The target is the small subunit of assimilatory nitrite reductase [NAD(P)H].

Target sequence: MAGWEAVCRVGEIPEGEGRTFRIRGLEVAVFNDGGRFSAILDRCPHAGGSLGSGWVEDGTAVCPLHYWRFRLDDGRCVAGGGGGVPGFDCEVRDGRVWLST

Starting antibody Fv, numbered sequentially along each chain (H: marks heavy, L: marks light, and target residues have no prefix): VH: QVQLQQSGPELVRPGVSVKISCKGSGHTSKVDLMHWVRQSHVKSLEWIGVINENTGAINYNQRFKGKATMTVDKSSSTAYLELARLTSEDSAIYYCSRFTIGRSKWSRYWGQGTTLTVSS VL: DIMLTQSPLSLPVSLGDQASISCRSSQGSGSGDADNNLEWYLQKPGQSPKLLIYKASKRRSGVPDRFSGSGSGTDFILKISRVEAEDLGVYYCFQIVGDNFTFGGGTKLEIK

All structures and binding effects described here are computed predictions, and none has been measured.

## Candidate 1

Q: What does L:D33E do in CDR-L1?

A: Predicted affinity is essentially unchanged. The edit lengthens an acidic side chain, but neither version has a reliable binding pose, so there are no contacts to compare. The starting design remains the incumbent.

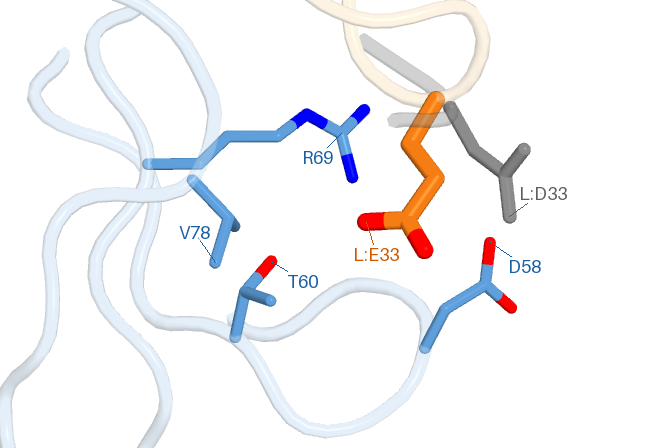
L:D33E near target D58, T60, R69 and V78, with the old side chain gray, the new one orange and target residues blue. These views use one predicted model apiece and draw its polar contacts as dashes; the discussion ignores those that don't recur across predictions.

## Candidate 2

Q: How does H:N59S+L:F101Y fare?

A: It is predicted to bind worse and is dropped. CDR-H2 gets a shorter polar side chain and a CDR-L3 ring gains a hydroxyl. The pose stays uncertain, leaving the decline unexplained.

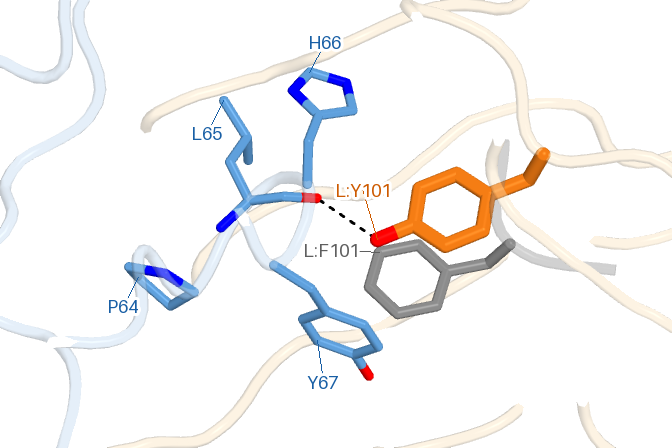
L:F101Y beside target P64, L65, H66 and Y67.

## Candidate 3

Q: What about H:F99W in CDR-H3?

A: It is about level with the incumbent by the score. A larger aromatic ring offers more surface for packing, but no dependable pose emerges. H:F99 stays.

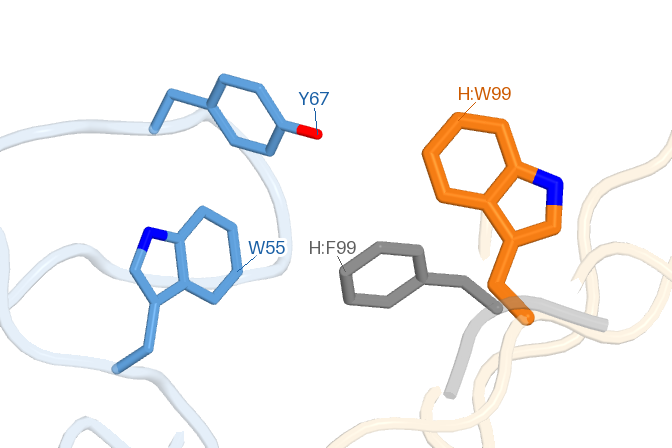
H:F99W with target W55 and Y67.

## Candidate 4

Q: What follows from H:W106R+L:A34G+L:N37D+L:I96G?

A: Predicted affinity decreases, so the incumbent holds. These edits remove hydrophobic surface and add charges across CDR-H3, CDR-L1 and CDR-L3. Without a trustworthy pose, contacts cannot say which matters.

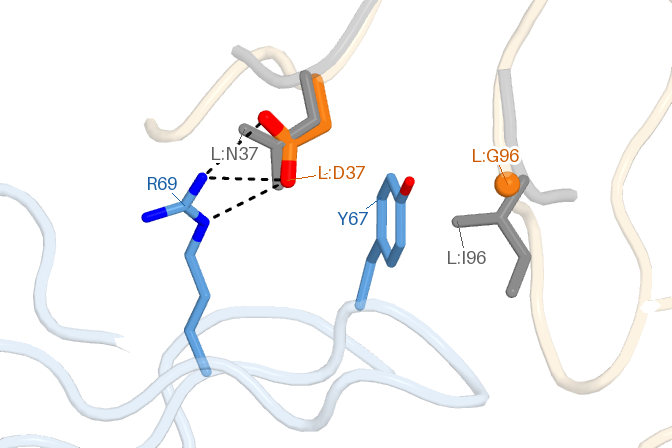
L:N37D+L:I96G near target Y67 and R69, with the old binder laid onto the new pose.

## Candidate 5

Q: How does H:N59L+H:S104M+L:S31W+L:A34E compare?

A: The candidate is inferior by the score and is set aside. It puts greasier side chains in CDR-H2, CDR-H3 and CDR-L1, plus an acid in CDR-L1, and its placement on the target remains unresolved.

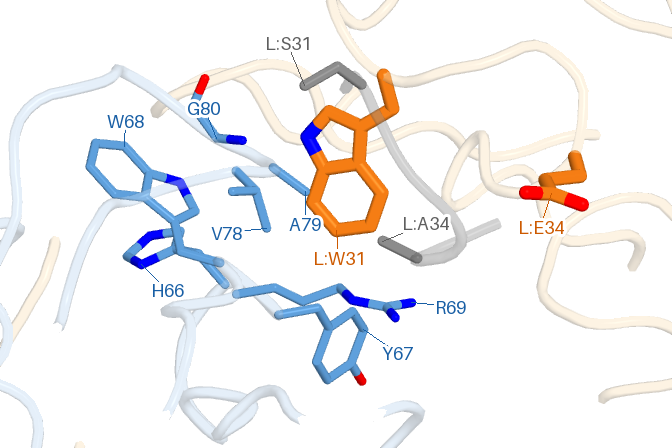
L:S31W+L:A34E near target H66, Y67, W68, R69 and V78 to G80.

## Candidate 6

Q: What happens with H:V50Y+L:S31Y?

A: The pair is expected to reduce affinity and is not kept. Tyrosine can both pack and hydrogen bond, but adding it to CDR-H2 and CDR-L1 yields no credible pose to interpret.

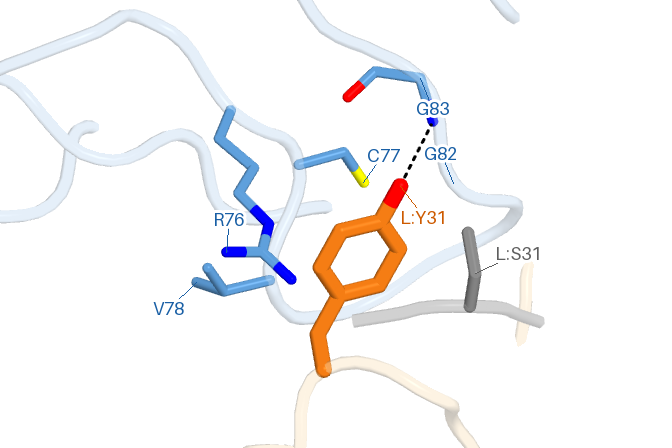
L:S31Y near target R76, C77, V78, G82 and G83, with the old binder laid onto the new pose.

## Candidate 7

Q: And H:G102P+L:S31Y?

A: Predicted affinity hardly moves. Proline restricts the CDR-H3 backbone, alongside the same CDR-L1 tyrosine, yet the pose is still unsettled. The starting design remains the incumbent.

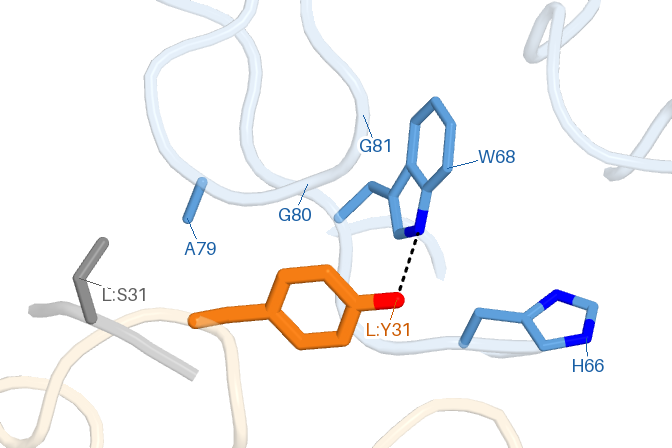
L:S31Y near target H66, W68 and A79 to G81, with the old binder laid onto the new pose.

## Candidate 8

Q: What does H:N52H do in CDR-H2?

A: It is predicted to bind far better and becomes the incumbent. A well-defined pose appears, with the histidine hydrogen bonding to the backbone of target S53, in a helix, and packing against S53 and P64. Asparagine can also donate hydrogen bonds, so the advantage plausibly comes from pairing that ability with a flat ring.

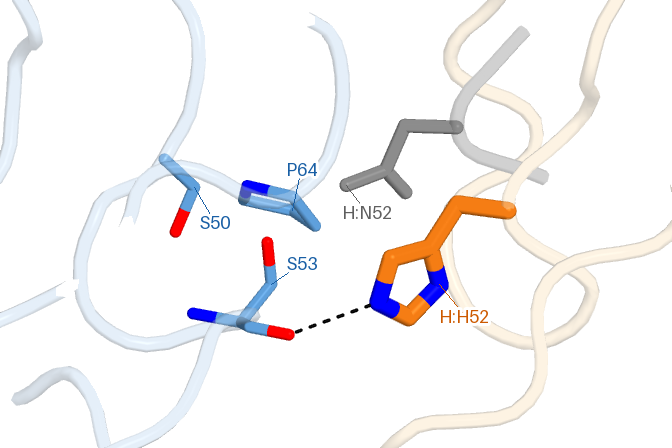
H:N52H with target S50, S53 and P64.

## Candidate 9

Q: How does H:H52R+L:G32Y fare?

A: Predicted affinity is far lower, and the incumbent stays. The pose becomes unreliable again. A long, flexible arginine may be unable to reproduce the histidine's fit at S53 and P64. L:G32 had no consistent target contact, but a tyrosine there could also disturb CDR-L1.

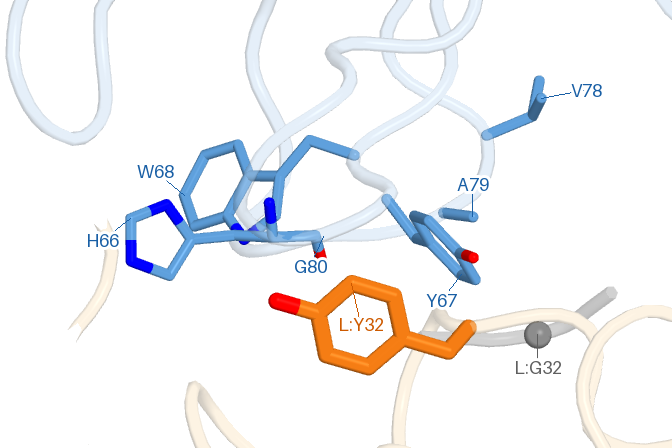
L:G32Y near target H66, Y67, W68 and V78 to G80, with the variant laid onto the earlier design's pose.

## Candidate 10

Q: What comes of L:A34R+L:D35L in CDR-L1?

A: Predicted affinity increases, and both edits are carried forward. L:A34 only grazed A79, whereas arginine reaches far enough to hydrogen bond with the H66 backbone and lie against Y67, W68 and A79. Neither residue at L:35 makes a lasting contact. The arginine is the visible change, though removing the acid may also contribute.

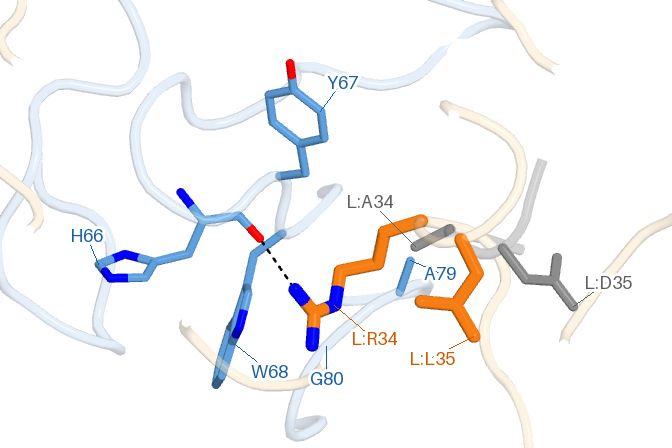
L:A34R+L:D35L with target H66, Y67, W68, A79 and G80.

## Candidate 11

Q: What is the effect of H:V31R+H:L33K+H:A57E+L:N37Q?

A: This set is predicted to bind much worse and is discarded. No reliable pose survives. Previously, H:V31 and H:L33 in CDR-H1 rested on G54/W55 and P64 respectively, H:A57 in CDR-H2 on L65, and L:N37 in CDR-L1 on Y67. Putting charges against largely nonpolar surfaces is a plausible cause, but no single edit can be blamed.

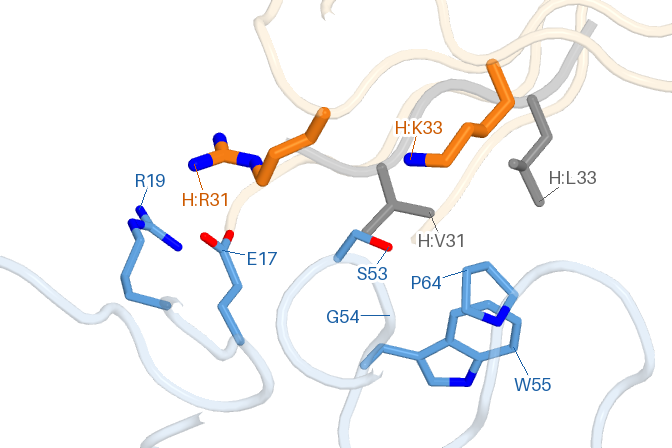
H:V31R+H:L33K near target E17, R19, S53, G54, W55 and P64, with the variant laid onto the earlier design's pose.

## Candidate 12

Q: Where does H:I101G+L:R34I land?

A: It roughly ties by the score, so the incumbent is retained. Glycine in CDR-H3 gives up most of the isoleucine's packing on W55, and L:I34 keeps none of the arginine's contacts. Meanwhile, H:V31 moves from G54 and W55 to target E17, H:L33 picks up W55, and H:K105 forms a salt bridge with E17. These gains may offset the losses, suggesting that the arginine is replaceable.

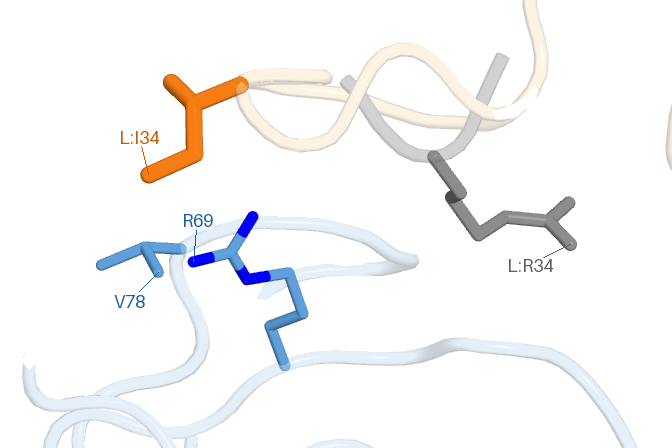
L:R34I near target R69 and V78, with the old binder laid onto the new pose.

## Candidate 13

Q: What does H:K30H do in CDR-H1?

A: The edit is expected to enhance affinity and joins the incumbent. Lysine lay against target R19, bringing positive charges together. Histidine hydrogen bonds to R19 and to the backbones of G18, G52 and G54, while packing on E17 and S53. A mostly neutral ring probably relieves the repulsion and suits the exposed backbone around these glycines.

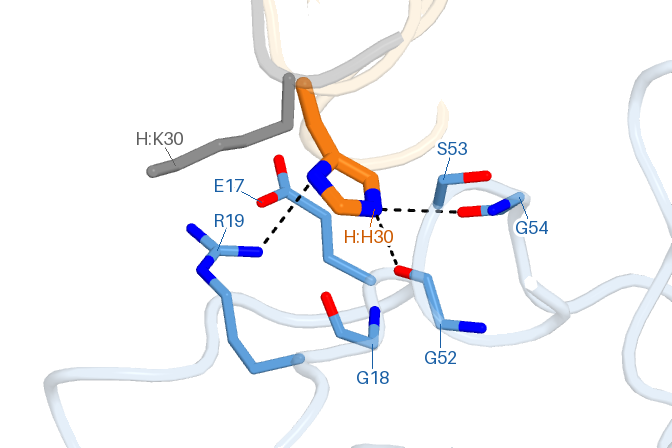
H:K30H among target E17, G18, R19, G52, S53 and G54.

## Candidate 14

Q: How does H:L33H+L:D33E compare?

A: Predicted affinity falls sharply, and neither edit is kept. The CDR-H1 histidine touches P64 as leucine did, but the pose shifts. H:H30 loses E17 and its bond to G54, and H:V31 also leaves G54, although H:V50 gains L65. In CDR-L1, the acid's faint contacts with R69 and A79 shrink to A79 alone.

A polar ring may suit P64 less well than leucine. L:D33E was neutral alone, but that was before there was a defined pose, so it cannot be cleared.

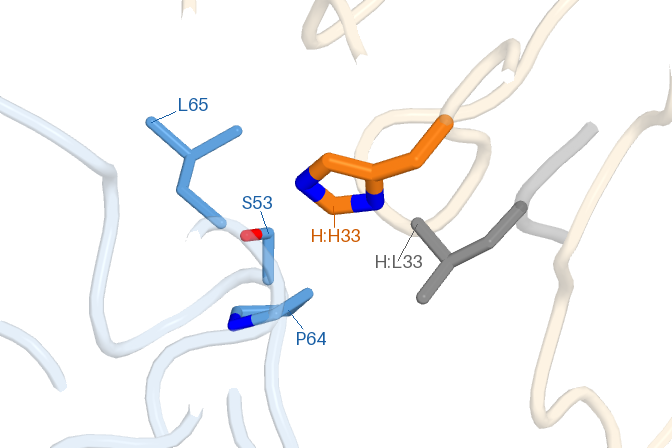
H:L33H with target S53, P64 and L65.

## Candidate 15

Q: What does H:A57E do on its own?

A: The candidate is predicted to bind about as well as the incumbent and is not adopted. Glutamate keeps alanine's contact with L65, adding a salt bridge to R43 and a hydrogen bond to the S50 backbone. However, H:H30 loses its bond to G54 and H:R103 leaves P14. Those losses, and the cost of stripping water from a charge, may cancel the benefit.

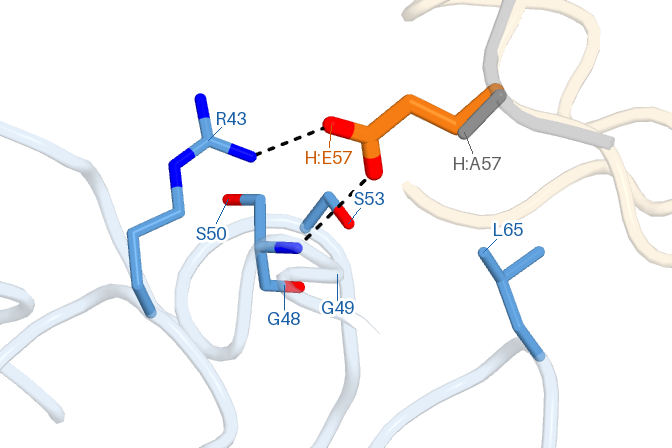
H:A57E with target R43, G48, G49, S50, S53 and L65.

## Candidate 16

Q: What results from H:H52Q+L:D33E+L:R34T+L:D99N?

A: It is markedly inferior by the score, leaving the incumbent in place. Glutamine keeps the S53 backbone bond and the P64 contact, but trades packing on S53 for another hydrogen bond. L:E33 and L:T34 drift free of the target. In CDR-L3, L:N99 still touches H66 but lacks the aspartate's hydrogen bond to H46.

Elsewhere, H:H30 loses its R19 bond and H:R103 loses P14 and E17, while L:L35 gains A79. The damage is spread too widely to assign to one edit.

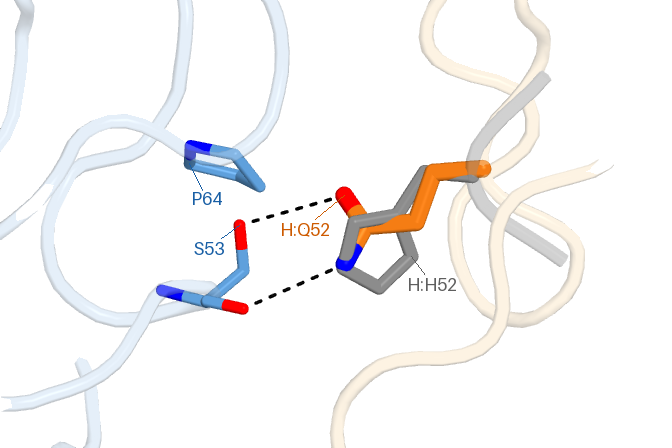
H:H52Q with target S53 and P64.

## Candidate 17

Q: How does H:A57E+H:I101V+L:G30L+L:L35Y fare?

A: Predicted affinity is higher, making this the incumbent. H:E57 engages R43 and the S50 backbone in place of alanine's L65 contact, and H:V101 preserves packing on W55. In CDR-L1, L:L30 packs against G80, which glycine only brushed, and L:Y35 reaches R69 and V78 where leucine had no regular partner.

The gain comes despite H:H30 losing its G54 bond and L:R34 losing H66 and Y67. Since H:A57E alone was neutral, the added CDR-L1 packing is a reasonable explanation, though it is not tested separately.

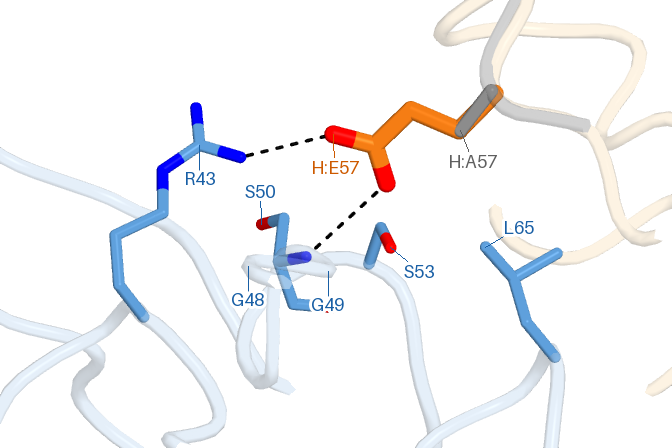
H:A57E beside target R43, G48, G49, S50, S53 and L65.

## Candidate 18

Q: What happens with H:V31A+H:I58F+L:Y35F+L:I96P?

A: The combination is predicted to bind worse and is not kept. H:A31 retains W55 but loses G54, while H:F58 in CDR-H2 only skims L65, as isoleucine did. L:F35 adds D58 and T60 to the tyrosine's contacts, and H:W106 gains a hydrogen bond to target E57. In CDR-L3, proline keeps Y67 but loses H66, as does nearby L:D99. Thinner packing at G54 and H66 may outweigh the additions.

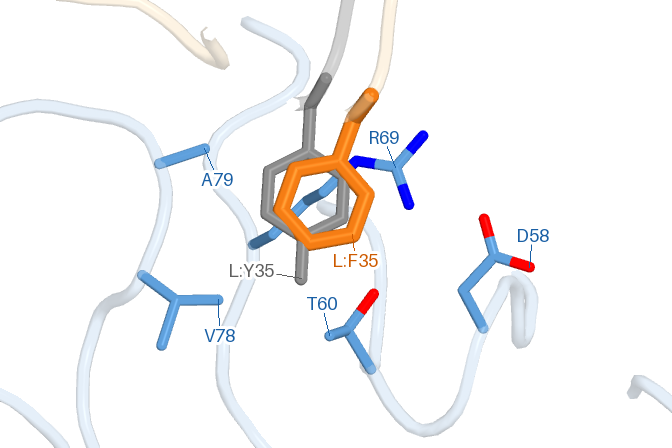
L:Y35F with target D58, T60, R69, V78 and A79.

## What the predictions favor

Candidate 17 is the best design overall, with a confidently modelled interface and far higher predicted affinity than the start. It carries H:K30H+H:N52H+H:A57E+H:I101V+L:G30L+L:A34R+L:D35Y.

Final sequence: VH: QVQLQQSGPELVRPGVSVKISCKGSGHTSHVDLMHWVRQSHVKSLEWIGVIHENTGEINYNQRFKGKATMTVDKSSSTAYLELARLTSEDSAIYYCSRFTVGRSKWSRYWGQGTTLTVSS VL: DIMLTQSPLSLPVSLGDQASISCRSSQGSLSGDRYNNLEWYLQKPGQSPKLLIYKASKRRSGVPDRFSGSGSGTDFILKISRVEAEDLGVYYCFQIVGDNFTFGGGTKLEIK

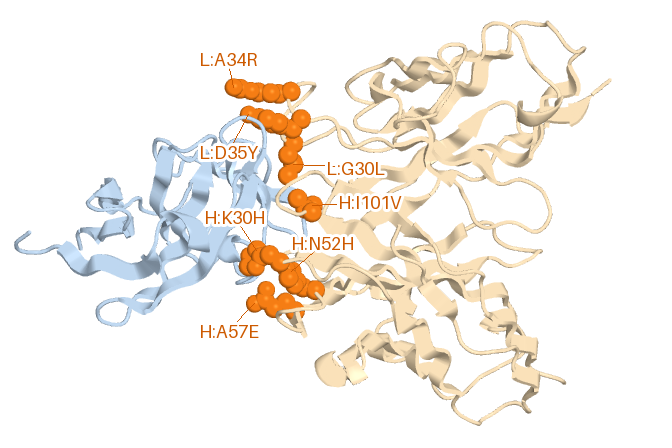
The whole final complex, with the target pale blue, the binder pale orange and side chains that differ from the start as orange spheres.

The predictions most clearly favor compact rings that can hydrogen bond to target backbone: histidine at H:52, against S53 and P64, and at H:30, beside G18, R19 and G52. Each improves predicted affinity as a single edit.

Around them, the favored design is hydrophobic. H:V31, H:F99 and H:V101 cover W55, and H:L33 rests on P64. The light chain places L:I96 against H66 and Y67, L:F101 on Y67, L:Y35 on R69 and V78, and L:L30 on G80.

Polar partners complete the interface. H:N59 bonds to H66 and the L65 backbone, L:D99 bonds to H46, and L:K55 pairs with target E57. H:E57 pairs with R43, though that edit brings no predicted gain alone. L:R34 appears less important, having lost its earlier contacts.

The predictions argue against lysine at H:30, next to R19. More tentatively, because these edits came in groups, they disfavor replacing H:H52, putting charged or polar side chains at H:31 and H:33, and giving up the CDR-L3 contacts with H46 and H66.